Interviewer: What is the target?

Designer: A ferredoxin from Enterococcaceae, one of a family of small iron-sulfur electron carriers. The binder is an antibody Fv.

Interviewer: The target sequence is MKCEIIPDRCIACGLCQTIAPEIFDYTDDGLVLFVGEPEATHEFIPESQQDAVIQSAKRCPSHAILYQNS

The starting antibody is VH: EVQLVESGGALVQPGRSLRLSCAASGFTFSDYMMHWVRQAPGKGLEWVSGISLNGKAIGYADSVKGRFTISRDNAKNSLYLQVNSLRAEDTALYYCVKDSVLEDDDGDIDLAFDYWGQGTLVTVSS VL: DIVMTQFPLSLPVTPGEPASISCRSSQSLLDLDGNSLLDWYLQKPGQSPQLLIYLASNRLSGVPDRFSGSGSGTDFTLKISRVEAEDVGVYYCMQNHGFATFGQGTRLEIK

Computed backbone of the complex, before any changes:
């Protein structure tokens, strides 16, 4: 699974980190980032985290999280 | 055994400030978003503010933006609300609220407010 | 903000009869899979609110099956098939699509 984030769409709602805390964090301004790679906009998701990323993307009200199944 | 205990509510004059606190126990505080919800006497519920697990994502209702500041201290299992420039319309019972991830049979999720404290009363009167 | 509107605001009911409460949102509450991010709460007299229904139609564990939620997108209904004395209180719908907002509440009373 490949995940893309679009931080400019993020409304700082806190939901994606709540659902997938090992994958998502926020900048100091409340915009979504990838844990450990704050400059990245794309990441490959390990199998153990794929369901959490899918749920984060579904719940994001501004569609700041996108994913592609391989 | 989840417990949320609010404190710091008082009777104050308009323009004054208060610091509301919420002591949490019975769950891993740093794993959950926390919220403040208020209820004016005889009125409905109004969401005031919410804060993410590590405090980096914060939301405010328009009615309090610029006057209220939410914060948390995960080492102390505590949630705070600094309420500045208080107005008569801020008179309310202030609830500390925890969300939870709820799942249906299809694996779809919601975040809902499943644990509420007893509230702390803020009264703003001349 | 998403505005939530409830109808009616006051609902006197004879015990044993059905009750129906409507909730309308100013915007769609659908997620990408077509689930509606709408919850129902009951505040009994002198108590804090309690969750009844999540994702428009799912009863929380311990909620009696006489409570049912329905609707999708912008229009939602909470039904009580046979009202009991313990059901008295104020019912709130809440959207959780964006920052949470509540309806005005529906006060259910026994007449």

Where is the site?

Designer: It spans a loop around Cys13, helical stretches at Leu15 to Ile19 and Gln55 to Arg59, a strand bearing Asp25 and Tyr26, and a loop with Pro61 and His63. Every structure and outcome here is computed, not measured. Numbering is sequential along each chain, and each round is compared with the reference, the best design so far.

Interviewer: What comes of heavy-chain Tyr32→His/Met33→Glu/Leu102→Val?

Designer: It ranks worse, with no dependable pose. Only Met33, in CDR-H1, has steady contacts beforehand, against target Gly14 and Thr18. Burying a charge there may be costly, though the three substitutions cannot be separated.

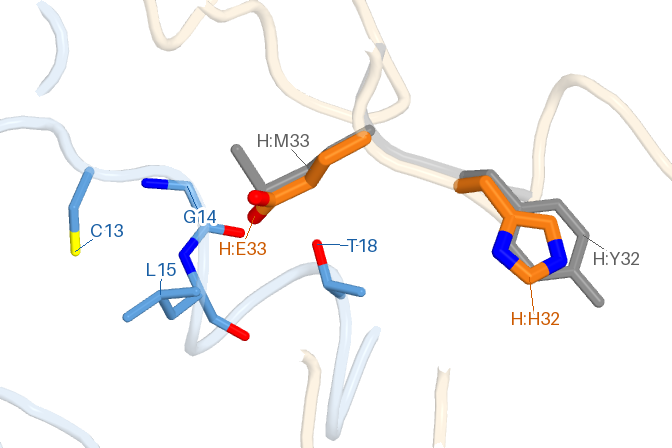
Heavy-chain Met33→Glu and Tyr32→His overlaid on the reference pose near target Gly14 and Thr18, with old side chains gray, new ones orange and target residues blue. In every panel, a dashed line is a polar contact in that particular model; only those that persist from model to model count as bonds in the text.

Interviewer: And heavy-chain Met33→Ala/Ala57→Leu/Gly107→Ala?

Designer: That is predicted to diminish binding, and the pose is uncertain. Alanine may leave a gap where Met33 sits, while leucine could crowd target Ala12 and Tyr26, which nestle against Ala57 in CDR-H2. Gly107 only grazes target Gln55.

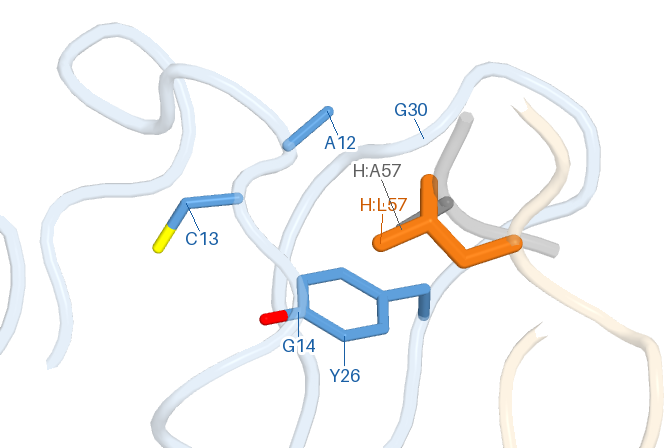
Heavy-chain Ala57→Leu beside target Ala12 and Tyr26.

Interviewer: What about heavy-chain Leu111→Val with light-chain Leu32→Phe?

Designer: The pair ranks worse. Leu111, in CDR-H3, covers target Leu15, Thr18 and Ile19, while Leu32, in CDR-L1, lies against target Lys58 and His63. Both stay hydrophobic, and without a reliable pose the cause is unclear.

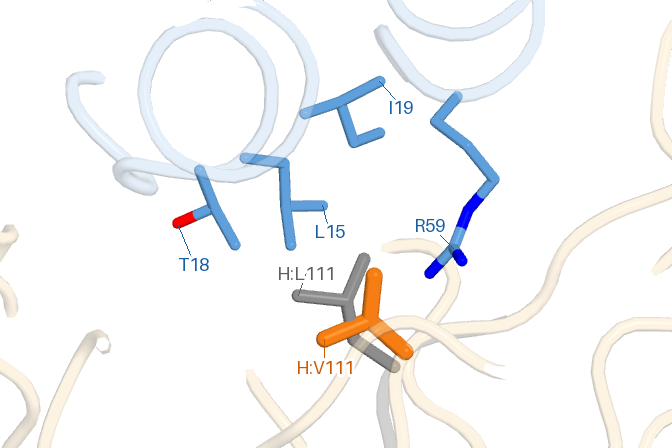
Heavy-chain Leu111→Val near target Leu15, Thr18 and Ile19.

Interviewer: Next is heavy-chain Leu53→Ile with light-chain Leu32→Trp/Asp33→Gly.

Designer: This is predicted to boost binding and becomes the reference. Trp32 keeps leucine's packing and adds hydrogen bonds to target His63 and the backbones of Lys58 and Cys60. Gly33 gives up a salt bridge to Lys58, and Ile53 keeps target Gln17 but loses Thr18.

Elsewhere, heavy-chain Asn54 and Asp108 gain hydrogen bonds to target Gln17 and Gln55, respectively. Target Arg59 gains a salt bridge from light-chain Asp31 but loses a backbone bond with light-chain Asn96. The new bonds plausibly outweigh the losses, but no substitution earns sole credit.

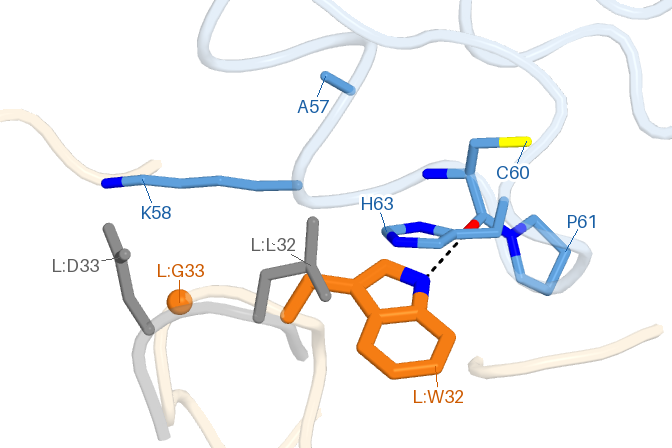
Light-chain Leu32→Trp and Asp33→Gly near target Lys58, Cys60 and His63.

Interviewer: How does heavy-chain Lys56→His with light-chain Phe99→Ile fare?

Designer: It ranks worse and has no convincing placement. Lys56, in CDR-H2, pairs with target Asp25, lies along Tyr26 and bonds to its backbone. Shorter, mostly neutral histidine would struggle to match that. Isoleucine may also cover target Ala12 and Cys13 less well than the Phe99 ring in CDR-L3.

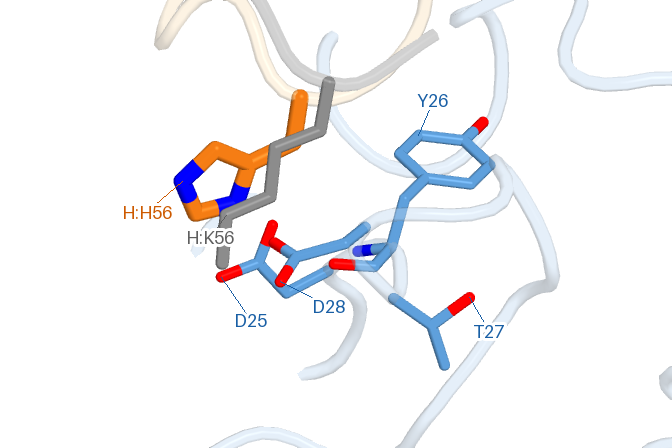
Heavy-chain Lys56→His beside target Asp25 and Tyr26.

Interviewer: And heavy-chain Leu111→His with light-chain Phe99→Leu?

Designer: It ranks far worse, leaving the pose unresolved. A polar ring may fit poorly against target Leu15 and Ile19, and the aromatic contact with Cys13 is again removed.

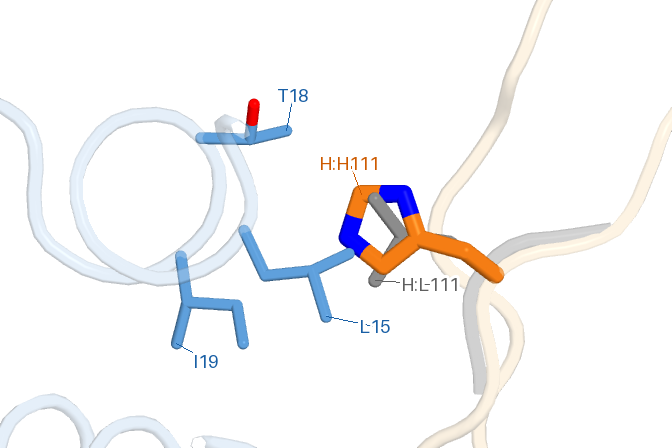
Heavy-chain Leu111→His overlaid on the reference pose near target Leu15, Thr18 and Ile19.

Interviewer: What does heavy-chain Ile109→Val with light-chain Asp31→Val do?

Designer: It is predicted to diminish binding. Val109, in CDR-H3, still touches target Ile19 and Gln55, but the backbone hydrogen bonds to Gln55 and Arg59 disappear. Val31 loses the Arg59 salt bridge and merely brushes Lys58 and Arg59. Those polar losses probably matter.

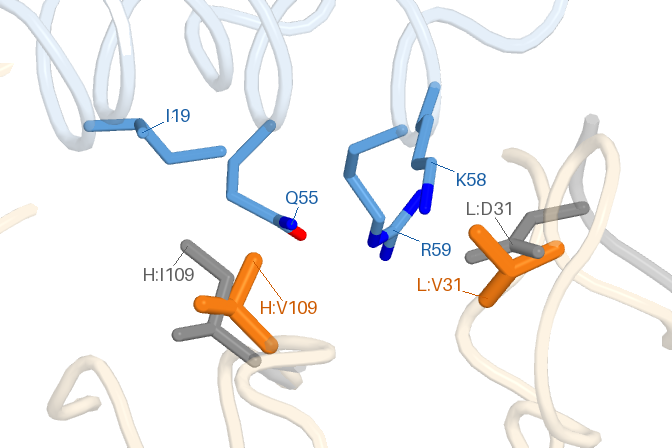
Heavy-chain Ile109→Val and light-chain Asp31→Val among target Ile19, Gln55, Lys58 and Arg59.

Interviewer: Then heavy-chain Ser52→Glu with light-chain Asn35→Leu?

Designer: That ranks far worse, with no trustworthy pose. Ser52, in CDR-H2, skims target Gly14, Gln17 and Tyr26, and Asn35 skims Arg59. Such light contacts explain little, though glutamate may lack room.

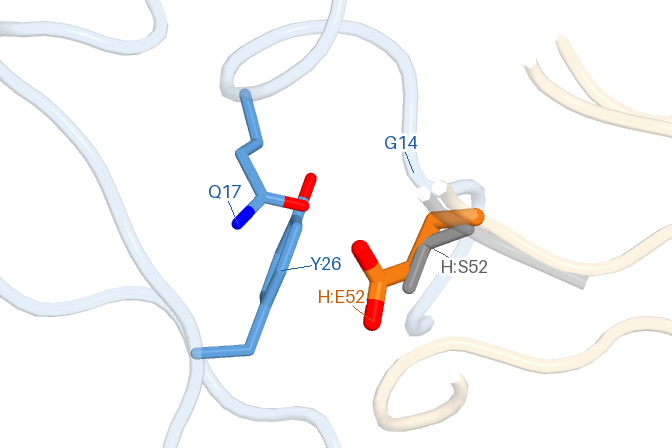
Heavy-chain Ser52→Glu near target Gly14, Gln17 and Tyr26.

Interviewer: What about heavy-chain Asp108→Ala with light-chain Gly33→Phe/Leu37→Gly?

Designer: Predicted binding is greatly diminished, and the placement is doubtful. Alanine cannot reproduce Asp108's hydrogen bond to target Gln55 or its salt bridge to Lys58. Gly37 removes a side chain resting on Arg59, and Phe33 adds bulk beside Lys58.

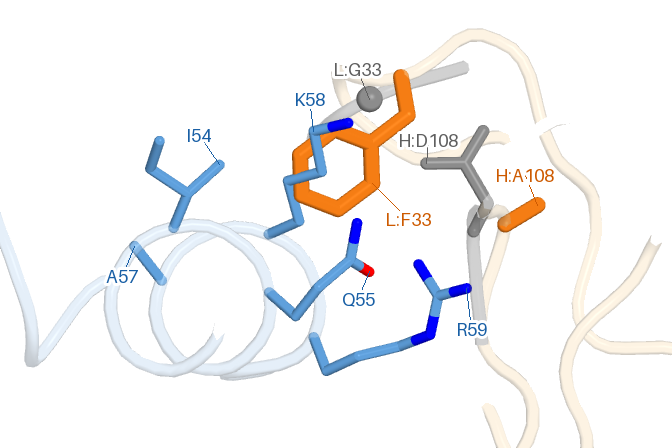
Light-chain Gly33→Phe and heavy-chain Asp108→Ala overlaid on the reference pose near target Gln55 and Lys58.

Interviewer: And heavy-chain Ser52→Thr/Ile109→Thr with light-chain Gly33→Tyr?

Designer: This ranks far worse and settles into no clear pose. Threonine offers target Ile19 less hydrophobic surface than Ile109 does, and the other two substitutions enlarge small residues at the interface. Any could contribute.

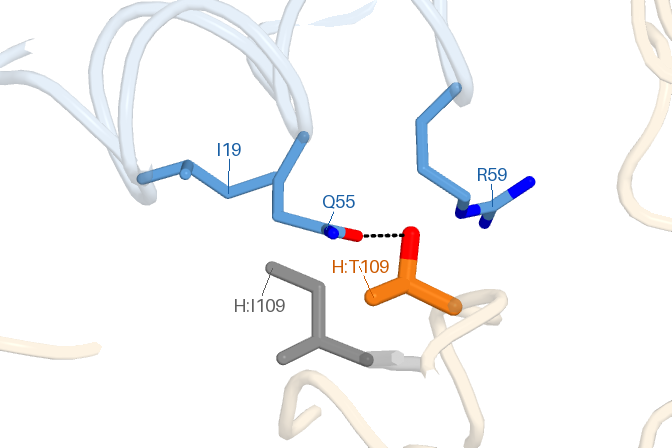
Heavy-chain Ile109→Thr near target Ile19, Gln55 and Arg59.

Interviewer: How about heavy-chain Lys56→Phe with light-chain Trp32→Val?

Designer: The combination is predicted to diminish binding sharply, and its pose is unreliable. Phenylalanine has no charge for target Asp25, and valine probably lacks tryptophan's reach toward His63.

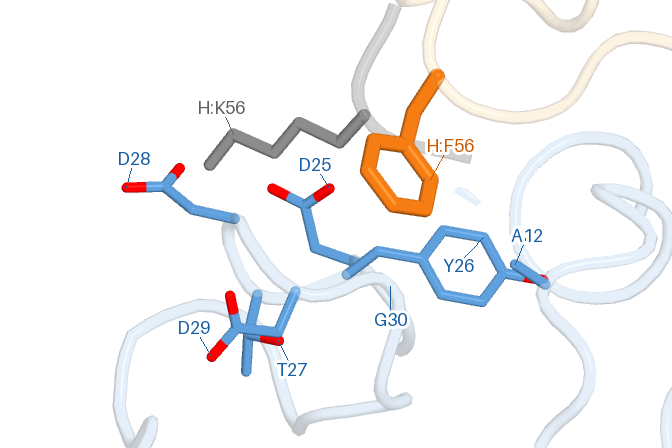
Heavy-chain Lys56→Phe beside target Asp25 and Tyr26.

Interviewer: Next comes heavy-chain Leu111→Lys with light-chain Trp32→Gln.

Designer: It ranks far worse, with no firm placement. Lysine would bring charge to the hydrophobic patch at target Leu15 and Ile19, while glutamine offers less surface to Lys58 and His63.

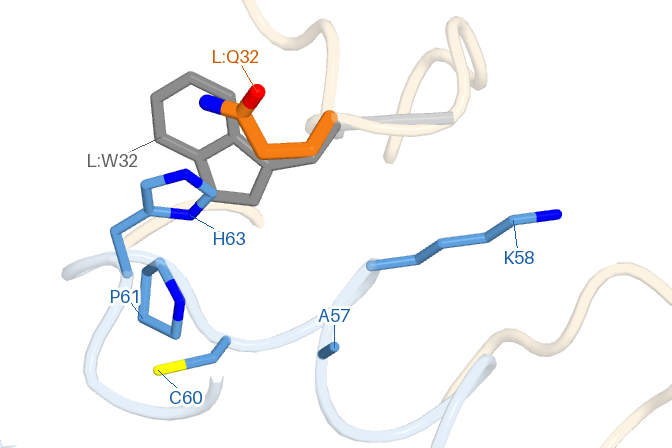
Light-chain Trp32→Gln overlaid on the reference pose near target Lys58 and His63.

Interviewer: And heavy-chain Ile58→Leu with light-chain Gly33→Leu?

Designer: Far worse is how it ranks, and the pose is uncertain. Ile58 only grazes target Ala12, as Gly33 does Lys58, so contacts say little. Perhaps CDR-L1 now depends on glycine's flexibility or small size.

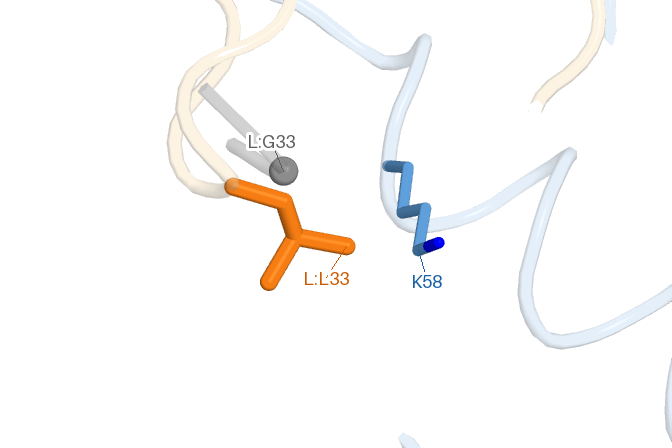
Light-chain Gly33→Leu beside target Lys58.

Interviewer: What happens with heavy-chain Ser100→Thr/Val101→Leu and light-chain Leu37→Ile?

Designer: It ranks far better and becomes the reference. In CDR-H3, Val101 hardly reaches target Thr18, whereas the longer Leu101 packs against Ile19. Position 100 stays without steady contact, and Ile37 rests on target Arg59 as leucine does.

Light-chain Asn96 regains its backbone bond to Arg59. However, Arg59 loses its bonds with light-chain Asp31 and heavy-chain Ile109, and Gln17 its bond with heavy-chain Asn54. Better hydrophobic coverage may explain the gain, but Leu101 is never tested alone.

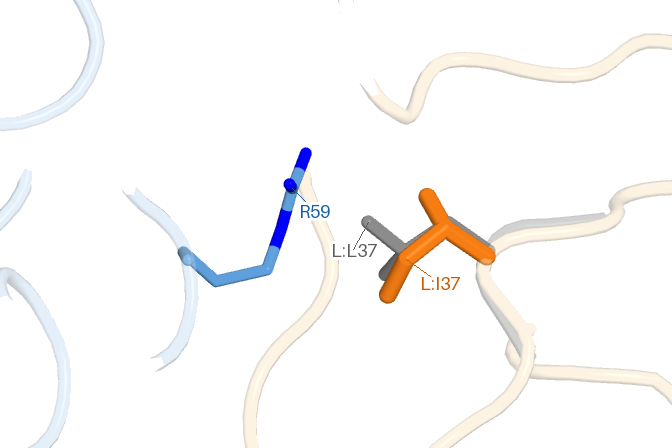
Light-chain Leu37→Ile beside target Arg59.

Interviewer: What about heavy-chain Lys56→Arg with light-chain Trp32→Pro/Gly33→Asn?

Designer: It is predicted to diminish binding greatly, with no dependable pose. Arginine keeps the charge but may not fit where Lys56 meets target Tyr26 and Gly30. Proline could distort the backbone that bonds to Lys58, just as neighboring Gly33 is lost.

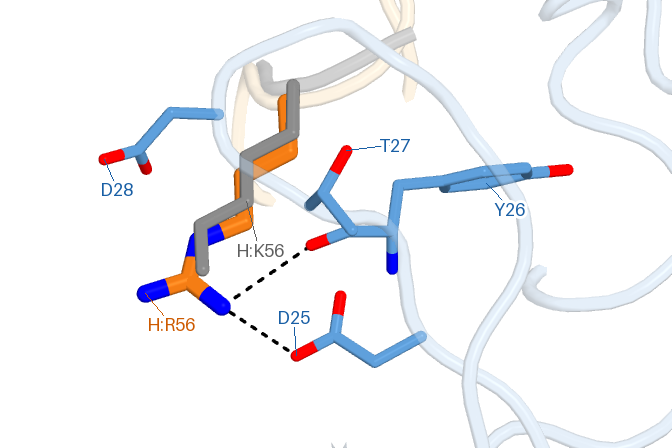
Heavy-chain Lys56→Arg near target Asp25 and Tyr26.

Interviewer: And heavy-chain Ser52→Ile/Asp108→Asn?

Designer: The pair ranks far worse and cannot be placed reliably. Asparagine lacks the charge that pairs with target Lys58. Isoleucine, like glutamate and threonine earlier, may be too large at position 52.

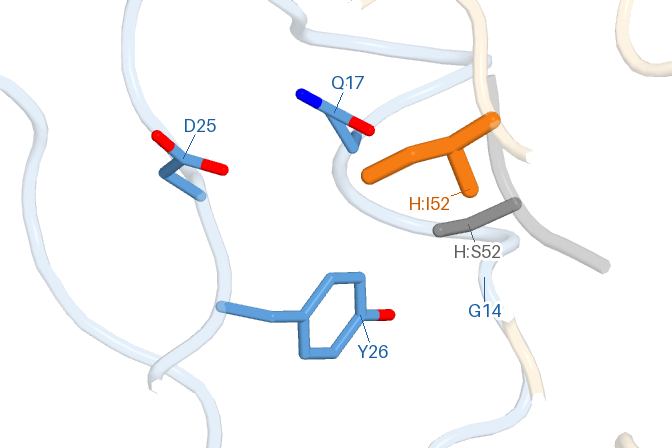
Heavy-chain Ser52→Ile near target Gly14, Gln17 and Tyr26.

Interviewer: How does heavy-chain Leu111→Thr with light-chain Trp32→Arg do?

Designer: It is predicted to boost binding and takes over as the reference. Thr111 touches target Leu15 but no longer Thr18 or Ile19. Arg32 keeps the backbone bond to Lys58 and the packing against Lys58 and His63, losing the Cys60 bond. These losses do not explain a gain. Heavy-chain Leu101 now covers Thr18 and Ile19, which may make a smaller residue at 111 tolerable.

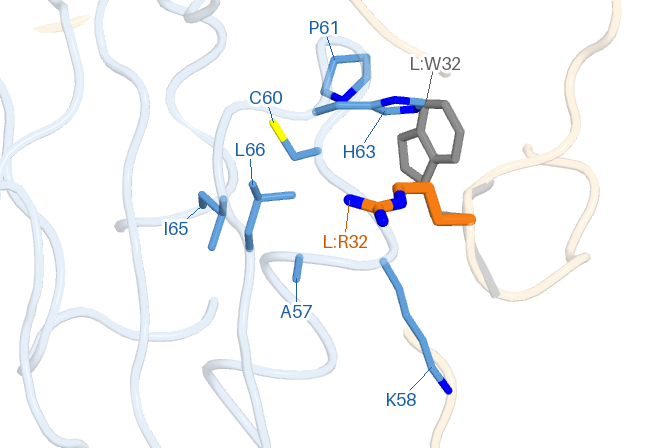
Light-chain Trp32→Arg near target Lys58, Cys60 and His63.

Interviewer: Which design is best overall?

Designer: That last reference, which ranks far better than the start and has a confidently predicted interface. It carries heavy-chain Leu53→Ile/Ser100→Thr/Val101→Leu/Leu111→Thr and light-chain Leu32→Arg/Asp33→Gly/Leu37→Ile.

Its sequence is VH: EVQLVESGGALVQPGRSLRLSCAASGFTFSDYMMHWVRQAPGKGLEWVSGISINGKAIGYADSVKGRFTISRDNAKNSLYLQVNSLRAEDTALYYCVKDTLLEDDDGDIDTAFDYWGQGTLVTVSS VL: DIVMTQFPLSLPVTPGEPASISCRSSQSLLDRGGNSILDWYLQKPGQSPQLLIYLASNRLSGVPDRFSGSGSGTDFTLKISRVEAEDVGVYYCMQNHGFATFGQGTRLEIK

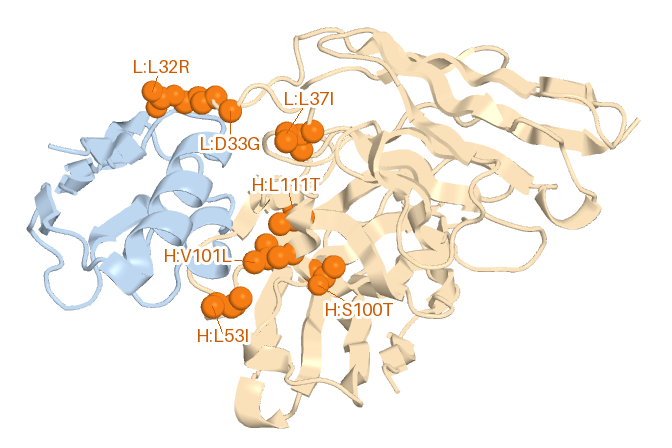
The whole final complex, with the target pale blue, the binder pale orange and side chains that differ from the start as orange spheres.

Interviewer: So what does this target want from a binder?

Designer: The predictions favor hydrophobic cover from Ile11 to Ile19, supplied by heavy-chain Met33, Leu101 and Ile109 and light-chain Phe99, with heavy-chain Thr111 against Leu15. They also favor complementary charges: heavy-chain Lys56 for target Asp25, and heavy-chain Asp108 and Asp110 for Lys58 and Arg59. Light-chain position 32 does best with a long side chain, tryptophan or arginine, lying against Lys58 and His63.

They disfavor enlarging heavy-chain Ser52 or Ala57 or light-chain Gly33, replacing heavy-chain Lys56 or Asp108, and putting charge into the hydrophobic patch. Since every round combines substitutions, each preference remains an inference.